Biochemist: The target is a TonB family protein from Microbulbifer: MKIKHFALALPLLAAAISVDAMPRLNGVKQQNVSQKYETDLTRHTLKNISYPRRAQEKGWEGEVLLKISINKKGEVQEIQVVKESNYSSLNREALRSVERANPYPAIPDELGTDTYFFTVPINFKMSG

The starting nanobody, numbered sequentially like the target, is: QVQLVESGGALVQPGGSLRLSCAASGFSVSYYTMRWYRQAPGKEREWVAGISVIGDKTSYEDSVEGRFTISRDDARNTVYLQMNSLKPEDTAVYYCTKRDWNEAARRWEDYWGQGTQVTVSS

This is the structural model for those sequences.
Amino acid sequence: MKIKHFALALPLLAAAISVDAMPRLNGVKQQNVSQKYETDLTRHTLKNISYPRRAQEKGWEGEVLLKISINKKGEVQEIQVVKESNYSSLNREALRSVERANPYPAIPDELGTDTYFFTVPINFKMSG
Amino acid sequence: QVQLVESGGALVQPGGSLRLSCAASGFSVSYYTMRWYRQAPGKEREWVAGISVIGDKTSYEDSVEGRFTISRDDARNTVYLQMNSLKPEDTAVYYCTKRDWNEAARRWEDYWGQGTQVTVSS
């Protein structure tokens, strides 16, 4: 009686596509692998944000979603405003935060990719 | 709806100047990296110039640097390419583009205008 060992070699899909940073909801964790790296990218972006003075004085609030891609060295390659707020000053500040943050921390070698895509939600809110 | 309309292409003598315009609608040029490409007869499209949303930094292909200037006018929602010291090698259809993230394909894709013809000939 011969027992066939069937080794099914599943192809490892080595996509250069990285896990996107989702908009944060209270208590929702970021997706799977690269959690620390995505936290670092988000923190790096947010520490460069200031509330535009006129928007603060006028009580303007809103959310801006940015889609960003970076190369291995962390240099921004592409950026898009995926969702605009109602106020141009908030949209421009979100983009300037990426300008001031560039370059980002380099892509860790462990991720095995030369390009990383992430989404940064930026909420301009005047709450105490 | 998104539209890009290039204009300003013409027949011009070597050494001459032209200013190309790319009028956009359906989005704000100030929120995107905007680029010019050109396509000479029988050749692939090649990148010419870009203006980044990040710091309004400009960049140029080597053969046009110093001769061409990309700029944007937020009030008119228009991107320009000022072309000086034109050479016969600059003869091409010129296109402006904006790049969009395609979530389904997980890649950046270009949206193209119809182009404007520039011919440099004596």

Structural biologist: Every structure and effect described here comes from computational prediction rather than measurement.

Biochemist: What does D100F+W101F do in the binder's CDR3?

Structural biologist: It ranks higher and becomes the working design. Like the tryptophan, Phe101 rests against target Lys67 and Phe117 and makes a backbone hydrogen bond to Gln80. Binder position 100 only grazes Gln80 either way. Elsewhere, binder Tyr32 gains a hydrogen bond to the target's Val81 backbone, binder Thr33 gains one to Glu78, and binder Val53 meets Ile79. This mutant alone cannot separate the two edits.

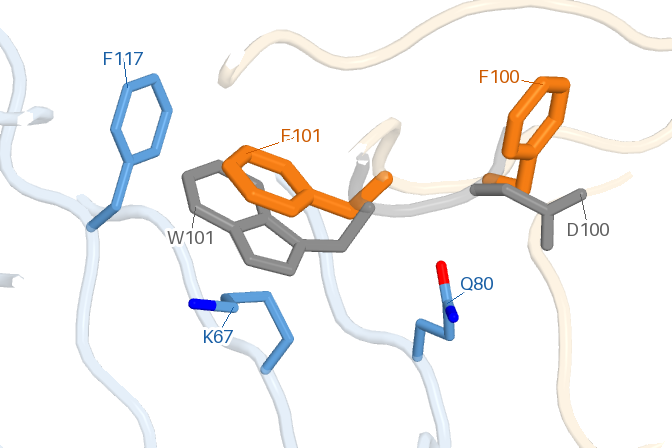
D100F+W101F with target Lys67, Gln80 and Phe117, showing old side chains in gray, new ones in orange and target residues in blue. Only one of the repeated predictions is pictured each time, with dashes for its possible hydrogen bonds; only those that persist from model to model count as bonds in the text.

Biochemist: And putting the tryptophan back with F101W?

Structural biologist: Predicted affinity falls, so Phe101 stays. Both rings reach the same target residues, but with Phe100 present, the smaller one may fit better against Lys67 and Phe117.

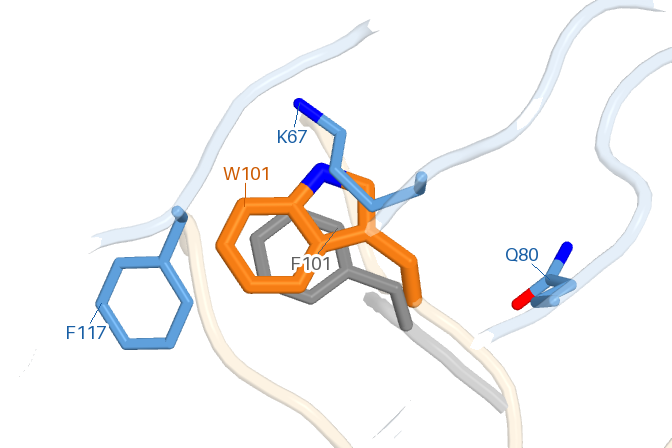
F101W with target Lys67, Gln80 and Phe117.

Biochemist: How about V53M in CDR2?

Structural biologist: It is predicted to be strongly deleterious. Methionine keeps valine's contacts with target Ile79 and Leu95, but binder Tyr32 loses its hydrogen bond to Val81. The longer side chain may crowd this hydrophobic patch.

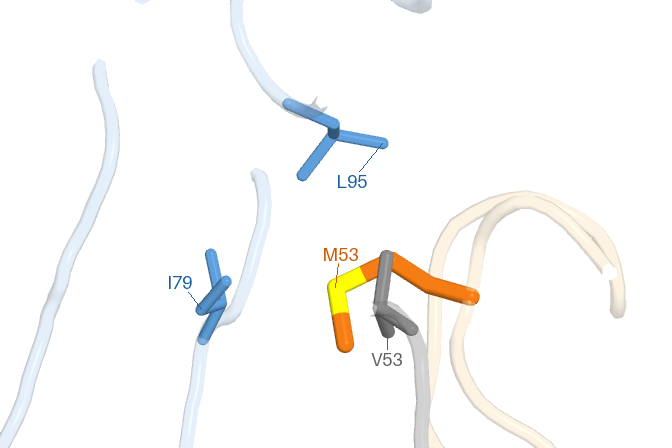
V53M beside target Ile79 and Leu95.

Biochemist: What happens with R99K in CDR3?

Structural biologist: That mutant ranks lower. Arginine only brushes target Glu78 and Gln80, whereas lysine settles against Glu78 and the binder shifts. Binder Thr33 loses its hydrogen bond to Glu78, and binder Ile54 trades target Ile79 for Leu95 and Arg96. Keeping the positive charge is apparently not enough to preserve the arrangement.

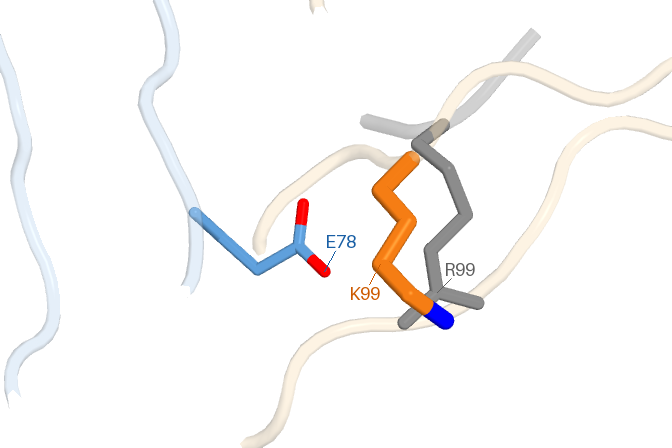
R99K beside target Glu78.

Biochemist: What about a ring at position 53, V53F?

Structural biologist: The predicted effect is negative. Phenylalanine still touches target Ile79 and Leu95, but binder Ile54 loses contact with Ile79, and binder Trp108 with Phe117. Again, added bulk seems to disturb other contacts.

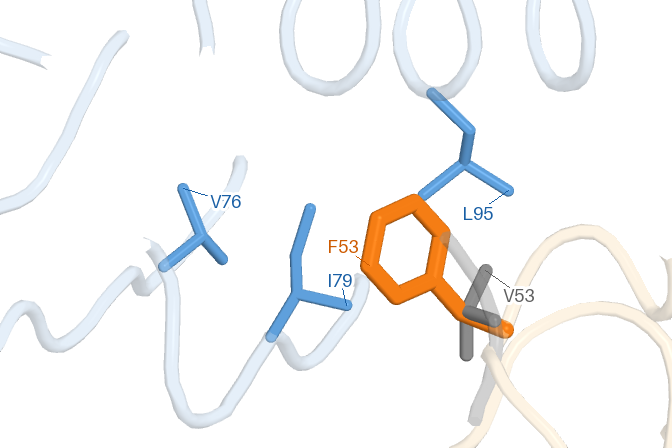
V53F with target Val76, Ile79 and Leu95.

Biochemist: And V53I?

Structural biologist: It is predicted to be roughly neutral, and the working design keeps valine. Isoleucine covers the same two target residues, although binder Tyr31 loses contact with Leu95 and Thr33 loses its bond to Glu78. One extra carbon appears tolerable.

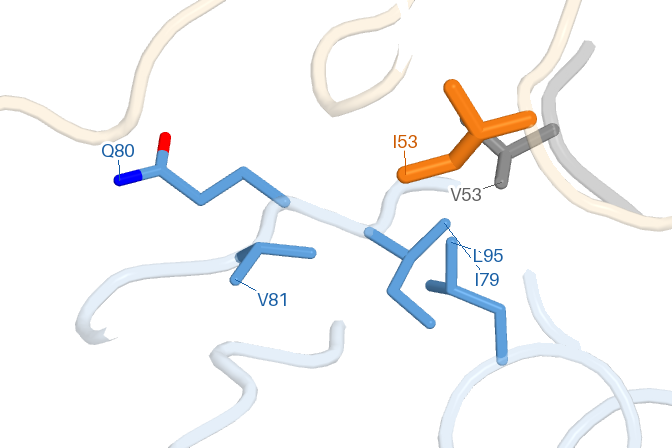
V53I with target Ile79, Gln80, Val81 and Leu95.

Biochemist: How does R99K+F101Q fare?

Structural biologist: It ranks far lower. The binder can no longer be placed reliably, so there are no new contacts to read. R99K alone does less harm, which suggests that replacing the ring against target Lys67 and Phe117 with a polar amide adds to the damage.

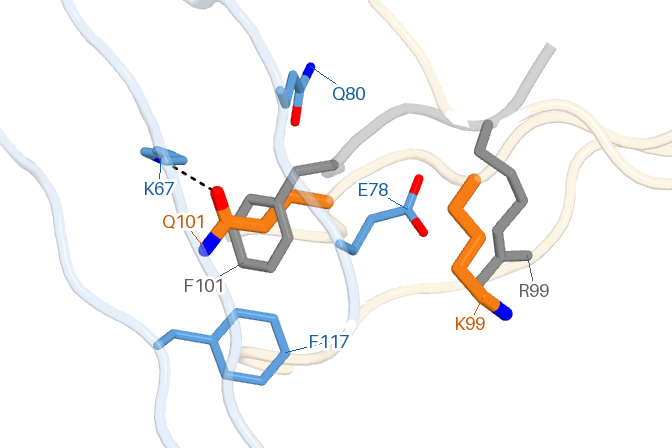
R99K+F101Q with target Lys67, Glu78, Gln80 and Phe117.

Biochemist: What about R35K+A105G, in CDR1 and CDR3?

Structural biologist: Predicted affinity stays about level, and the working design is unchanged. Binder Arg35 only skims target Glu78, and lysine makes no lasting contact. Position 105 has no stable partner before or after. Binder Thr33 loses its bond to Glu78 and Trp108 its contact with target Phe117, apparently at little cost.

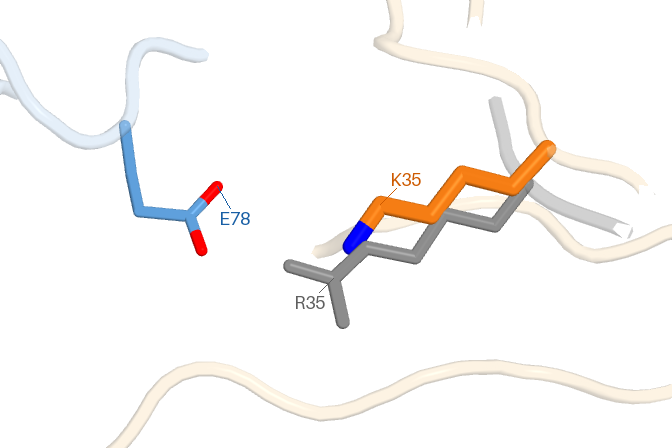
R35K beside target Glu78.

Biochemist: What does W108K do in CDR3?

Structural biologist: Predicted affinity falls sharply. Trp108 lies across target Lys67, Ser69, Glu78, Ile79, Gln80 and Phe117, and hydrogen-bonds to Ser69. With lysine, no dependable binding arrangement emerges. A thin, charged chain probably cannot replace a broad ring on these strands.

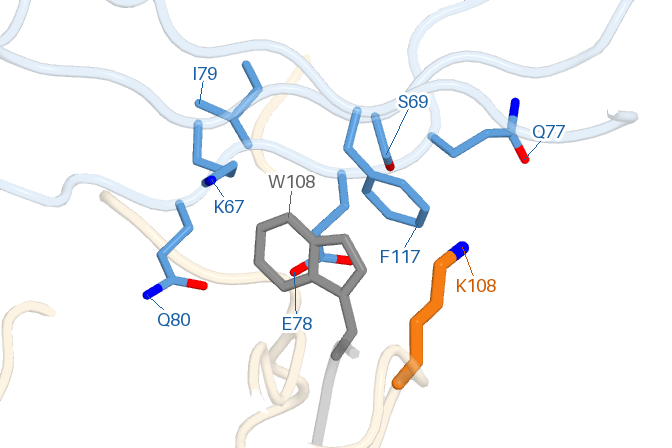
W108K with target Lys67, Ser69, Glu78, Ile79, Gln80 and Phe117.

Biochemist: And R35L+I54L, spanning CDR1 and CDR2?

Structural biologist: The ranking hardly changes, and neither edit is kept. Leu35 gives up arginine's marginal contact with target Glu78. Leu54 retains target Glu99 but loses isoleucine's contacts with Ile79 and Val98. The binder shifts, and its Tyr32 and Thr33 hydrogen bonds disappear. The contacts don't explain why this costs so little.

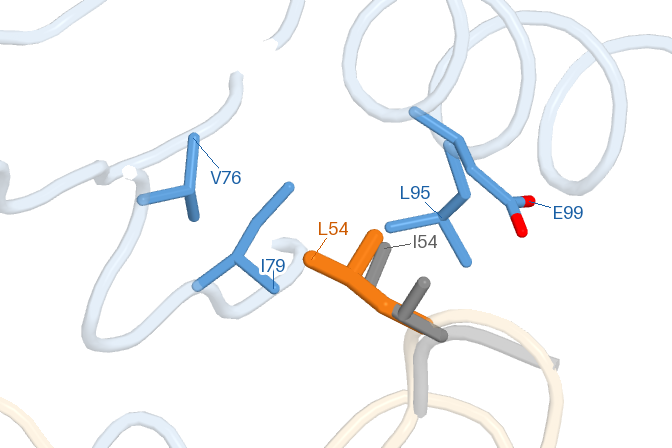
I54L with target Val76, Ile79, Leu95 and Glu99, the old binder laid onto the new pose.

Biochemist: What comes of F101Q+W108R?

Structural biologist: It is predicted to destabilize the complex severely. Both binder rings that rest on target Lys67 and Phe117 are gone, and the binder's placement becomes uncertain. Polar replacements probably suit that surface poorly, though the loss can't be divided between the edits.

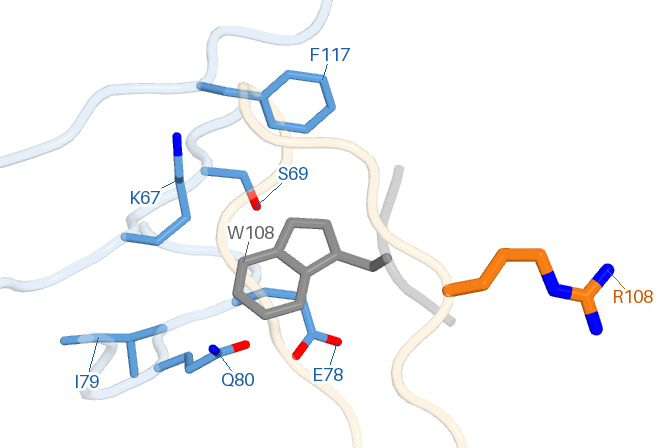
W108R with target Lys67, Ser69, Glu78, Ile79, Gln80 and Phe117, the mutant laid onto the earlier design's pose.

Biochemist: And a small, uncharged residue there, W108S?

Structural biologist: This also ranks far lower, again without a trustworthy model of the complex. Serine can form hydrogen bonds but cannot span the strands as tryptophan does. That points to the missing ring, more than added charge, as the shared problem at position 108.

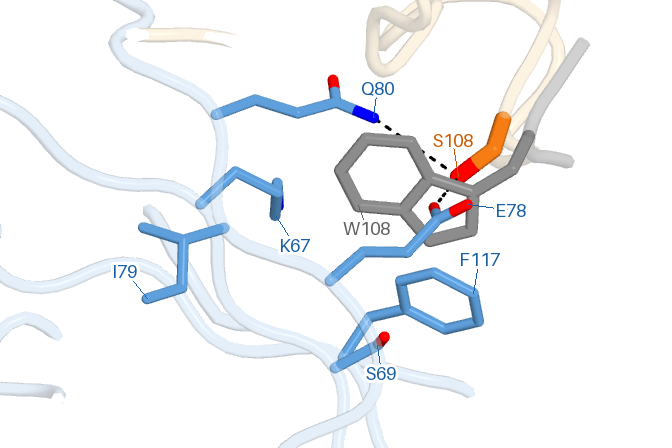
W108S with target Lys67, Ser69, Glu78, Ile79, Gln80 and Phe117.

Biochemist: How does Y32F fare in CDR1?

Structural biologist: It is predicted to be beneficial and joins the working design. The ring still lies against target Gln80, while the hydrogen bond to the Val81 backbone goes with the hydroxyl. That bond seems dispensable, but the contacts don't explain the gain.

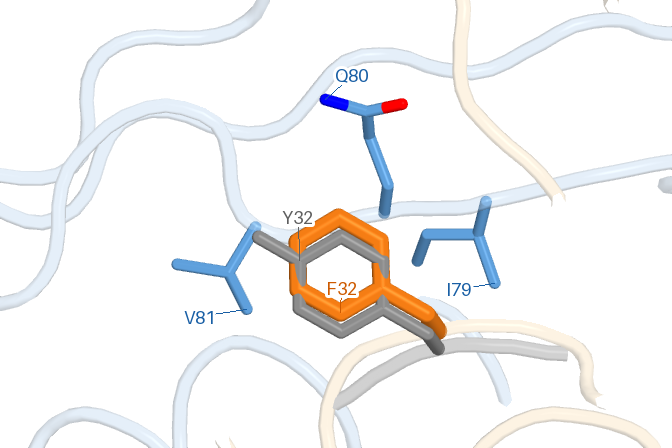
Y32F with target Ile79, Gln80 and Val81.

Biochemist: What does V53A do?

Structural biologist: Predicted affinity rises, and Ala53 is carried forward. Valine sits against target Ile79 and Leu95, whereas alanine scarcely reaches them. Since no larger residue tried here helps, a small one may leave room for the surrounding loops to settle. Size isn't everything, though, as methionine fares worse than the bulkier phenylalanine.

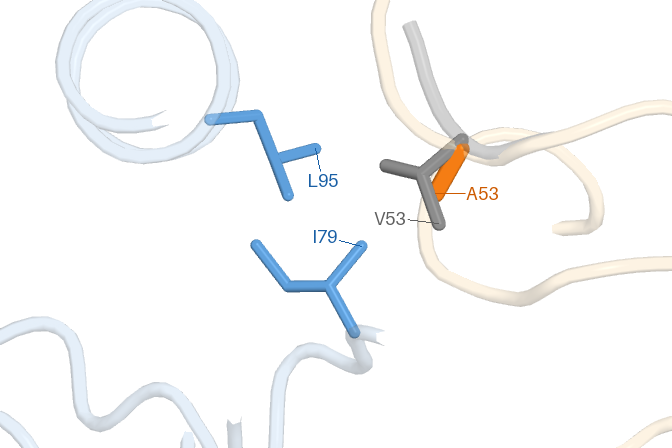
V53A beside target Ile79 and Leu95, the old binder laid onto the new pose.

Biochemist: And Y31F in CDR1?

Structural biologist: The predicted effect is negative, so Tyr31 stays. Phenylalanine keeps the backbone-to-backbone hydrogen bond with target Val81 and the contacts with Val81, Glu84, Asn91 and Leu95. It loses the hydrogen bond to Asn91 on the target's helix, which suggests that this hydroxyl contributes where the one at position 32 does not.

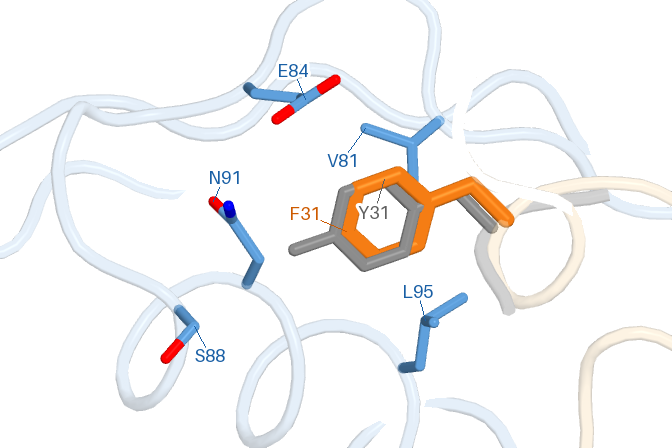
Y31F with target Val81, Glu84, Ser88, Asn91 and Leu95.

Biochemist: What about I54L on its own?

Structural biologist: It ranks lower. Binder Ile54 now touches target Val76, Ile79, Leu95 and Glu99, while leucine reaches only the last two. Isoleucine's branching probably fits this patch better. The neutral result for R35L+I54L involves a second edit and an earlier working design, so the preference may depend on context.

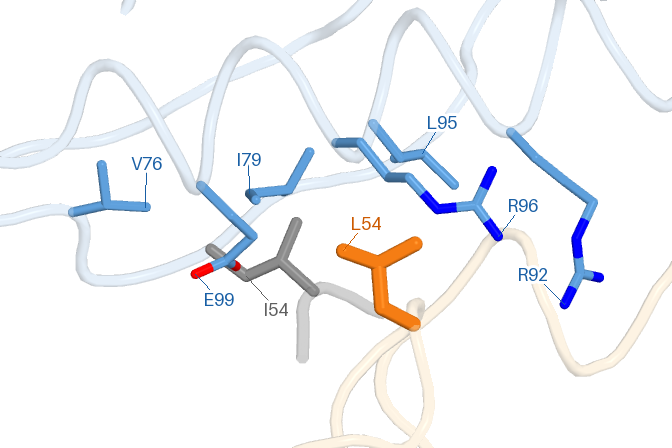
I54L with target Val76, Ile79, Leu95 and Glu99.

Biochemist: Which design is best overall?

Structural biologist: The one carrying Y32F+V53A+D100F+W101F, which ranks far higher than the start and has a confidently predicted interface. Its sequence is: QVQLVESGGALVQPGGSLRLSCAASGFSVSYFTMRWYRQAPGKEREWVAGISAIGDKTSYEDSVEGRFTISRDDARNTVYLQMNSLKPEDTAVYYCTKRFFNEAARRWEDYWGQGTQVTVSS

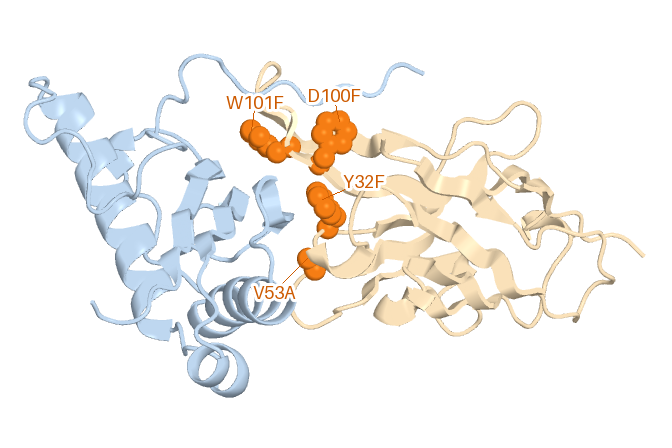
The final complex, with the target pale blue, the binder pale orange and the side chains that differ from the start as orange spheres.

Biochemist: So what does this target want from a binder?

Structural biologist: The predictions favor aromatic rings on its strands: the binder's broad Trp108 across Lys67, Ser69, Glu78 to Gln80 and Phe117, phenylalanine at 101 against Lys67 and Phe117, and phenylalanine at 32 on Gln80. Toward the target's helix, they favor binder Tyr31, with its hydroxyl bonded to Asn91, and Ile54 beside a small residue at 53. Binder Thr33 and Arg99 meet target Glu78, and binder Glu103 forms a salt bridge with Lys67, though of those three only Arg99 is tested. The changes to avoid are polar or charged replacements for the rings at 101 and 108, long or bulky side chains at 53, and lysine at 99.